Biochemist: The target is a galectin from Anopheles, or possibly one domain of it. Its site is mostly loops and strands, and the binder is a 64-residue minibinder.

Target: MAQLPVYNPPSPFLGQLPSGLGLYRKITIRGRMTHDMFNINLQVGPNVDPRDNSALHISIRPREGLIVRNTYQFQSWGVEERFGGCPVQKRSYFDVSITVKPDSYGIAVNGCHFCDFNHRMPYASVRFIHTGPGAQIDAIITE

Starting binder: MSINESKIEAAELMIEWLREYRKKLKKAKAAGKDPKALGLVFTDEILDKDMKQAKEMLAYLRSQ

Folding the sequences together gives this model.
Amino acid sequence: MAQLPVYNPPSPFLGQLPSGLGLYRKITIRGRMTHDMFNINLQVGPNVDPRDNSALHISIRPREGLIVRNTYQFQSWGVEERFGGCPVQKRSYFDVSITVKPDSYGIAVNGCHFCDFNHRMPYASVRFIHTGPGAQIDAIITE
Amino acid sequence: MSINESKIEAAELMIEWLREYRKKLKKAKAAGKDPKALGLVFTDEILDKDMKQAKEMLAYLRSQ
Repeated sequence: MAQLPVYNPPSPFLGQLPSGLGLYRKITIRGRMTHDMFNINLQVGPNVDPRDNSALHISIRPREGLIVRNTYQFQSWGVEERFGGCPVQKRSYFDVSITVKPDSYGIAVNGCHFCDFNHRMPYASVRFIHTGPGAQIDAIITE
Repeated sequence: MSINESKIEAAELMIEWLREYRKKLKKAKAAGKDPKALGLVFTDEILDKDMKQAKEMLAYLRSQ
């Protein structure tokens, strides 16, 4: 199980966050869309099917003009947040940064603030990141 | 820490987080405030469901 940072990882990719998430920690995912959808999941465990509880699910959907945000808890999706459009173009490079704030995840796309996603479960329980498929990933970095 | 130990810790954190959430929800309602205006979007029904599931998960994980 790979630790961050990683460069040119396979897609899909499962990485471990060795220190977990802490206040004002930041995860950056850089890549290029190769398909119509690319997902990022911050999870409490490594499983994908059934998926372990996920504090933040980001689904980049340029064809639909959406970046969907949600949680997945106890094998159930929460309420989707769909506002803000999609600044990621089809088959194009992207940079997504996720910053842990006291009451929310601050999400920036291509260098610009995109949204805040209010916490629906404790960020301190996140230990894993799962990405893809659907993009060629250049890097996943923590700071 | 093993994956099982991490999941136990996550379940314990979730239970504690849900207890604090319910306190905030009760305080908002008692003050006559709209919980959604304070970012408290979960209902008591959702909190009850999630609490039950978190406790069941914890018991299962501890039995392993």

How do they meet?

Structural biologist: Every structure and outcome here is computed, and none is measured. The binder's first helix lies across target Val44, Pro46, Asp52 and the stretch from Arg120 to Arg127. Its loop also meets target Arg120, and its second helix rests on target Phe74. Each design is compared with the parent sequence, the best so far.

Biochemist: What does Ser6Ile do in the first helix?

Structural biologist: It is predicted to boost binding. Serine only grazes target Arg127, whereas isoleucine packs against it, probably using arginine's nonpolar stem. Binder Ile3 gains target Phe128, while binder Ala10 loses target Ser125. The mutation is kept.

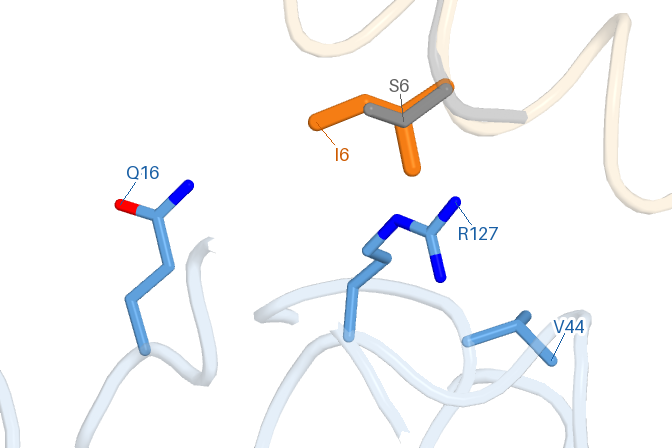
Ser6Ile, with the old side chain gray, the new one orange, and target Gln16, Val44 and Arg127 blue. Dashes in these pictures mark polar contacts in a single prediction; only those that persist from model to model count as bonds in the text.

Biochemist: And Leu13Val with Met14Lys, further along that helix?

Structural biologist: That design ranks far worse. Valine keeps target Pro122 but loses Ala124 and Ser125. Lysine retains methionine's contacts with target Met121 and Pro122 and hydrogen-bonds to Gln73. A charge may suit that nonpolar patch poorly, but neither mutation is isolated.

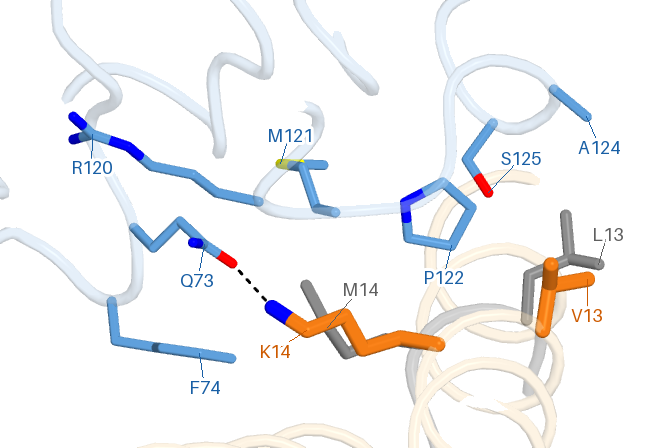
Leu13Val and Met14Lys with target Gln73, Met121, Pro122, Ala124 and Ser125.

Biochemist: What about Ala10Gln, in the same helix?

Structural biologist: The predicted effect is strongly negative. Alanine sits against target Val44, and with glutamine the binder has no reliable placement. Perhaps there is only room for a methyl group.

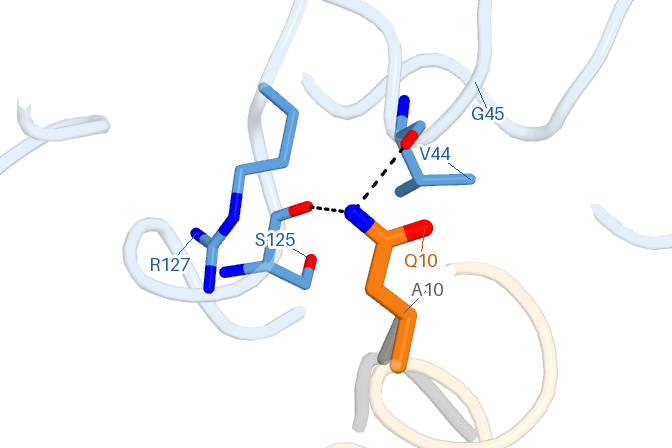
Ala10Gln with target Val44, Gly45, Ser125 and Arg127.

Biochemist: Ala10Met, together with Leu38Val in the loop?

Structural biologist: The pair is predicted to diminish binding sharply. In the parent sequence, Ala10 meets target Val44 and Leu38 skims target Asn118. The new arrangement is too uncertain to assign contacts or blame.

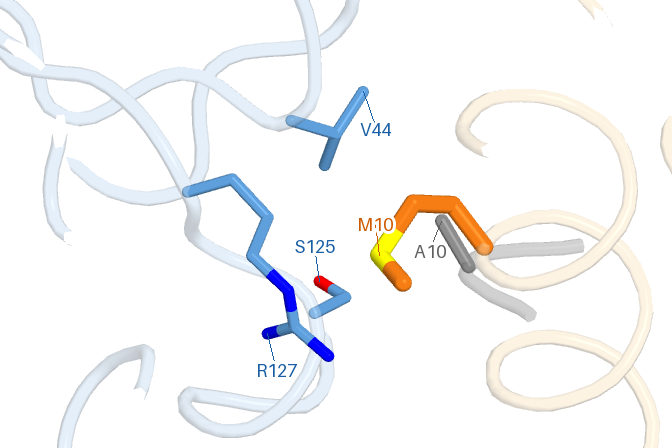
Ala10Met with target Val44, Ser125 and Arg127.

Biochemist: How does Ala54Leu fare in the second helix?

Structural biologist: It ranks worse. Leucine lies against target Phe74, which alanine hardly reaches, but binder Asp50 loses its contact with that ring. The extra bulk may shift how the helix sits.

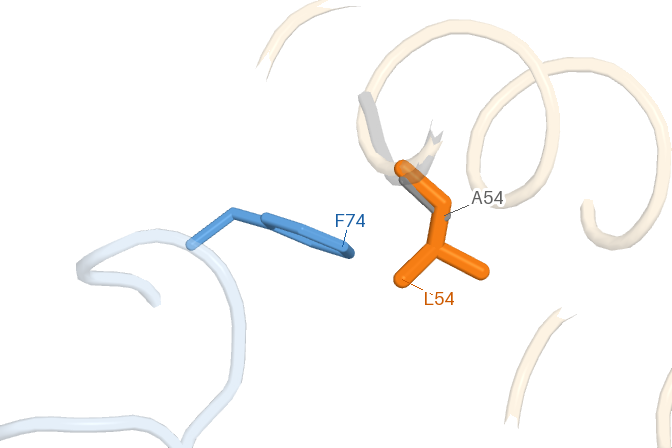
Ala54Leu with target Phe74.

Biochemist: And Ala10Thr?

Structural biologist: It ranks far worse. Threonine keeps target Val44 and adds Ser125 and Arg127, while binder Asp50 comes off target Phe74. Even this small branched residue may crowd the site, so more contact need not mean a better fit.

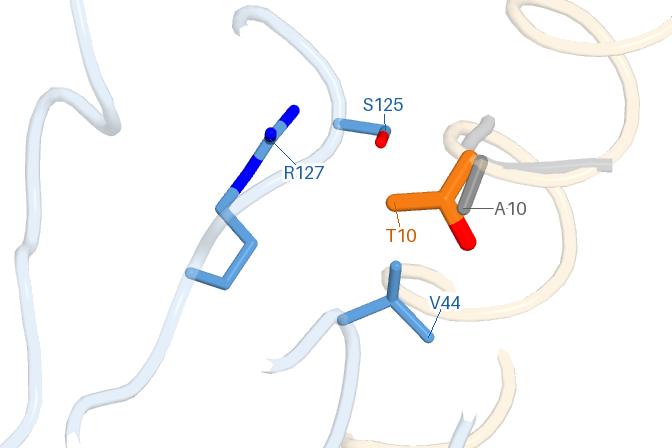
Ala10Thr with target Val44, Ser125 and Arg127.

Biochemist: What happens with Gly39Asn in the loop, plus Ala54Val?

Structural biologist: The predicted effect is positive, and both join the parent sequence. Two marginal contacts fill out: asparagine against target Asn118 and valine against target Phe74. Either could be responsible. Binder Asp50 loses Phe74 here too, so that loss alone is unlikely to explain the earlier setbacks.

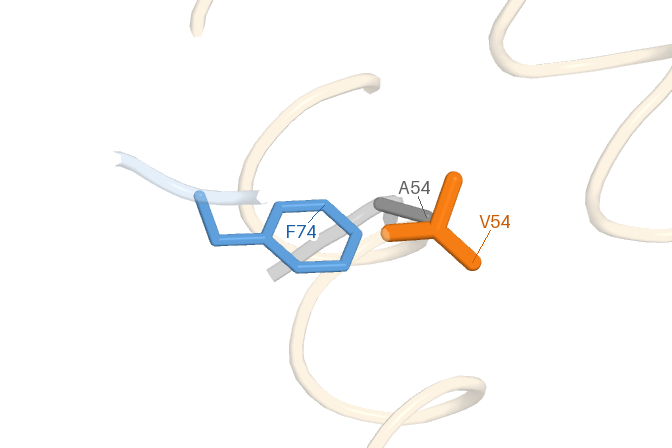
Ala54Val with target Phe74.

Biochemist: What does Leu13Ala do?

Structural biologist: Predicted binding is about unchanged, and leucine stays. Leucine covers target Ala124 and Ser125, while alanine merely brushes Pro122 and Ser125, suggesting that this packing contributes little.

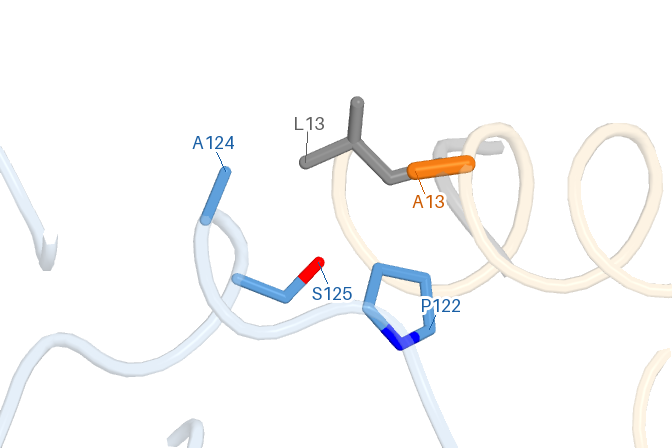
Leu13Ala with target Pro122, Ala124 and Ser125.

Biochemist: And Ala10Glu?

Structural biologist: It is predicted to diminish binding greatly. Alanine's fit against target Val44 gives way to an uncertain arrangement. Glutamate adds both size and charge where space seems scarce.

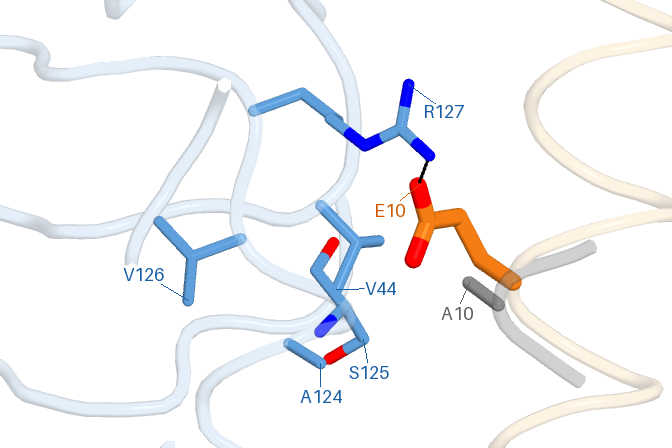
Ala10Glu with target Val44, Ser125 and Arg127.

Biochemist: How about Lys7Asn with Leu13Tyr, both in the first helix?

Structural biologist: The design ranks far worse and cannot be placed with confidence. Asparagine lacks the charge for lysine's salt bridge to target Asp52, and tyrosine is bulkier than the leucine on target Ala124 and Ser125. Either might matter.

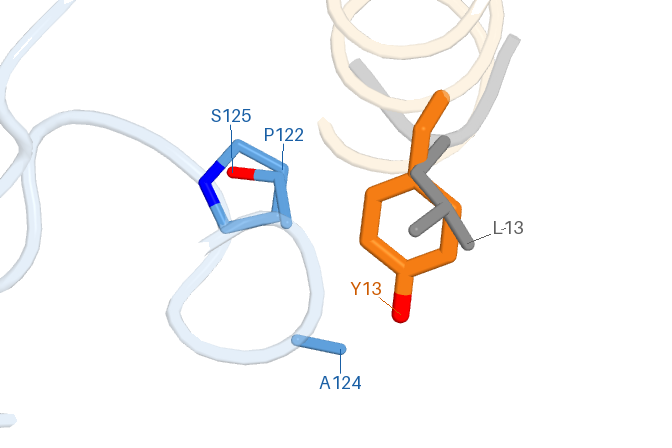
Leu13Tyr with target Pro122, Ala124 and Ser125.

Biochemist: And Lys7Phe with Ala10Leu?

Structural biologist: The predicted effect is again strongly negative, with no dependable model of the complex. The pair removes the charge facing target Asp52 and enlarges the residue facing target Val44, and those effects cannot be separated.

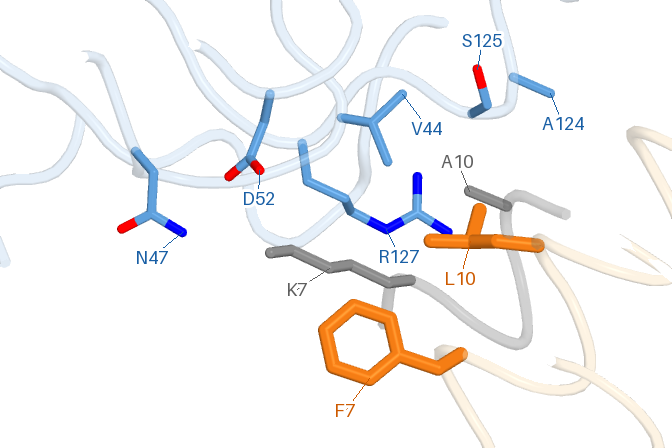
Lys7Phe and Ala10Leu with target Val44, Asn47, Asp52 and Ser125.

Biochemist: What about Glu9Trp in the first helix?

Structural biologist: It ranks about the same and is not kept. A salt bridge to target Arg127 is traded for packing on Ala124, Ser125 and Arg127, and binder Leu13 picks up target Pro122. The broad ring brings no evident net gain.

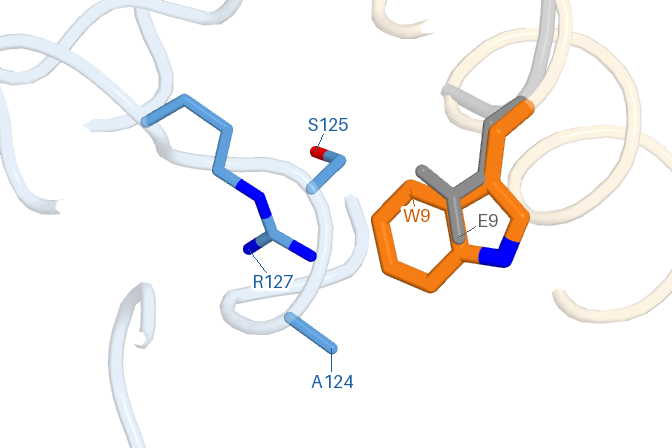
Glu9Trp with target Ala124, Ser125 and Arg127.

Biochemist: And Val41His in the loop?

Structural biologist: This mutation is predicted to boost binding and enters the parent sequence. Valine has no consistent target contact, and histidine only grazes target Asn118. However, binder Asn39 now hydrogen-bonds to Asn118, so the benefit may come indirectly, through the loop's position.

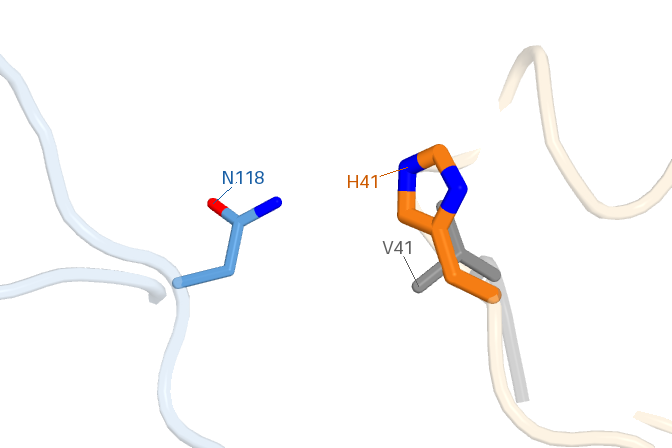
Val41His with target Asn118.

Biochemist: How does Glu9Val fare?

Structural biologist: The predicted effect is neutral, so glutamate remains. Valine gives up the salt bridge to target Arg127 without a steady replacement, suggesting that the bridge is dispensable.

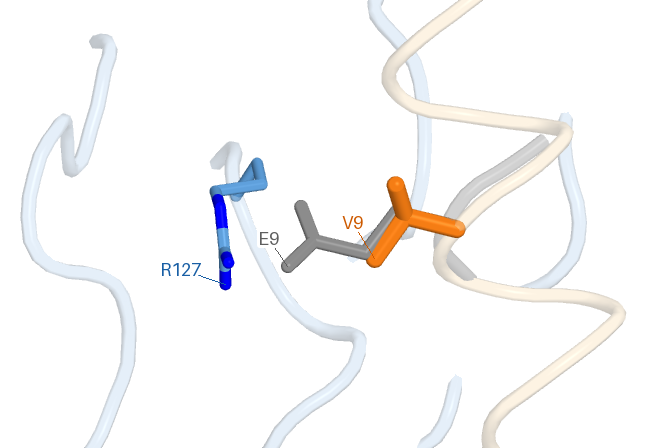
Glu9Val with target Arg127.

Biochemist: Ala10Gln, paired with Asp50Val in the second helix?

Structural biologist: Together they rank far worse. In the parent sequence, Ala10 nestles against target Val44 and Ser125, and Asp50 scarcely reaches target Phe74. The new design has no trustworthy placement. Ala10Gln did the same alone, making it the likelier cause.

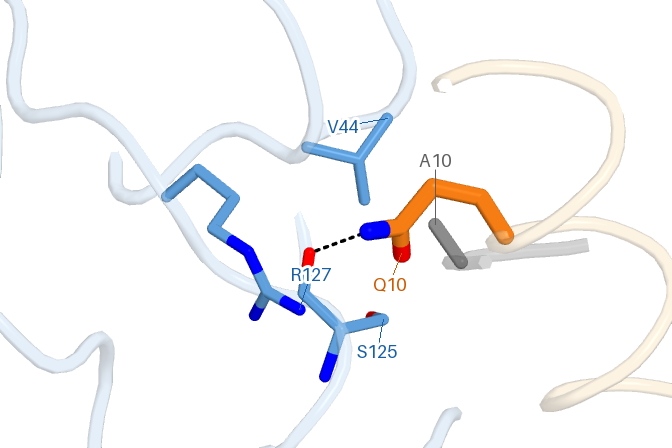
Ala10Gln with target Val44, Ser125 and Arg127.

Biochemist: What does Leu13Trp do?

Structural biologist: It is predicted to diminish binding. Tryptophan keeps target Ala124 but loses Ser125, although binder Ala10 gains a backbone hydrogen bond to that serine. The large ring may fit awkwardly against this helical part of the target.

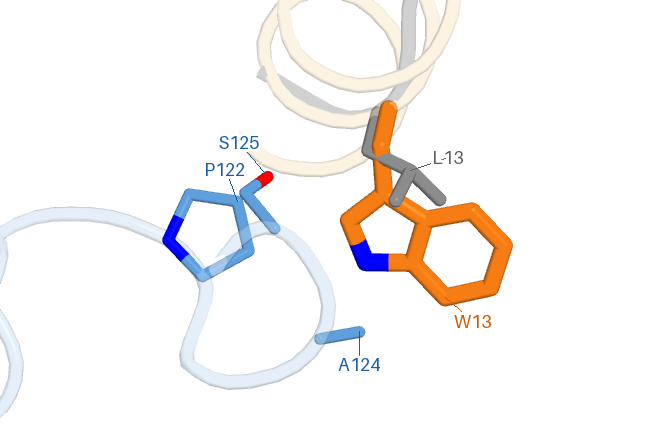
Leu13Trp with target Pro122, Ala124 and Ser125.

Biochemist: And Asn39Arg with Phe42Trp, both in the loop?

Structural biologist: The predicted effect is strongly negative. Position 39 still hydrogen-bonds to target Asn118, and position 42 still lies on target Arg120. Both side chains grow, but the contacts do not explain the drop.

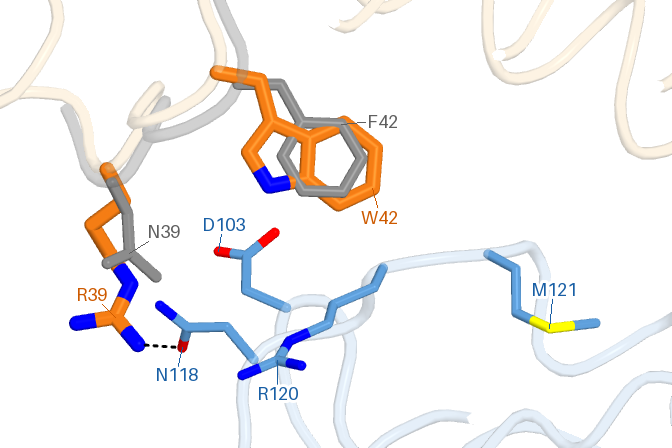
Asn39Arg and Phe42Trp with target Asp103, Asn118, Arg120 and Met121.

Biochemist: What about Phe42Tyr alone?

Structural biologist: It ranks worse. Both rings rest on target Arg120, so the contacts give no reason. The added hydroxyl may be hard to accommodate.

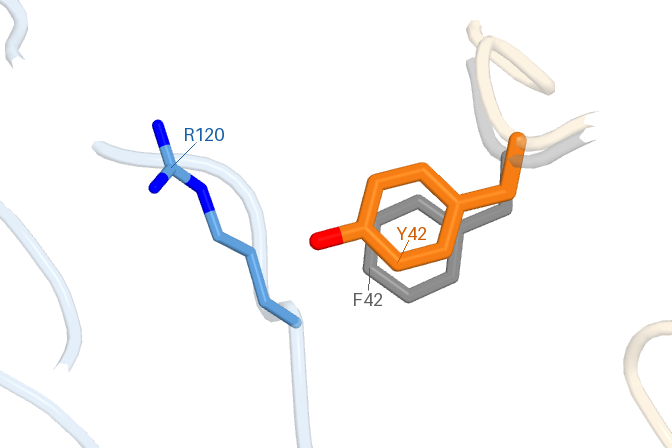
Phe42Tyr with target Arg120.

Biochemist: And Trp17Tyr in the first helix, with Asp50Glu?

Structural biologist: They are predicted to diminish binding sharply. Tryptophan spans target His119, Arg120, Met121 and Pro122. Tyrosine keeps the rest but swaps packing on His119 for a hydrogen bond to its backbone. Glutamate, like aspartate, skims target Phe74, and also brushes Gln73 and Arg120. The smaller ring may be the cost, though it is not isolated.

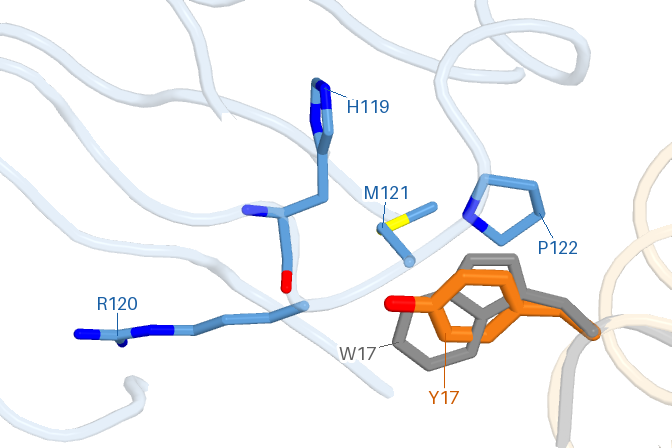
Trp17Tyr with target His119, Arg120, Met121 and Pro122.

Biochemist: Which design ranks best overall?

Structural biologist: The one carrying Ser6Ile, Gly39Asn, Val41His and Ala54Val. It ranks far better than the start, and its interface is predicted with confidence.

Its sequence: MSINEIKIEAAELMIEWLREYRKKLKKAKAAGKDPKALNLHFTDEILDKDMKQVKEMLAYLRSQ

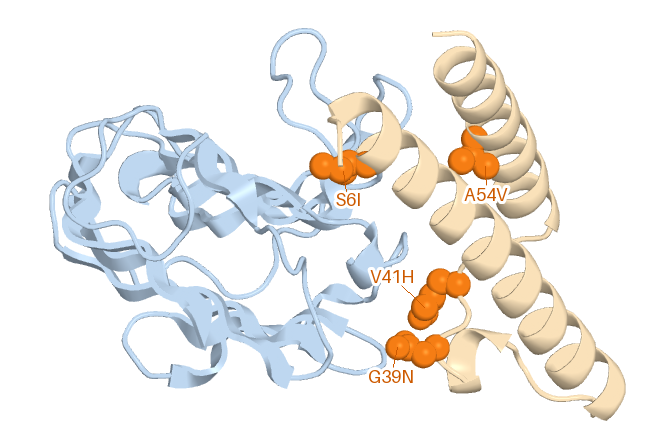
The final complex, with the target pale blue, the binder pale orange and side chains that differ from the start as orange spheres.

Biochemist: So what does this target want from a binder?

Structural biologist: The predictions favor a close-fitting, largely nonpolar face on the first helix: Ile6 on target Arg127 and, most clearly, a tiny Ala10 against target Val44 and Ser125. The best design also keeps Ile3 on target Pro46 and Phe128, Lys7 paired with target Asp52, and Met14 and Trp17 over the target loop around Met121, though their individual contributions are unresolved. Position 9 is tolerant, and position 13 accepts leucine or alanine.

In the binder's loop, they favor Phe42 on target Arg120, and Asn39 hydrogen-bonded to target Asn118 with His41 nearby. In the second helix, Gln53, Val54 and Met57 gather on target Phe74, though Val54's support comes only alongside Asn39.

They argue against enlarging Ala10, and against tryptophan at 13, tyrosine at 42 or leucine at 54.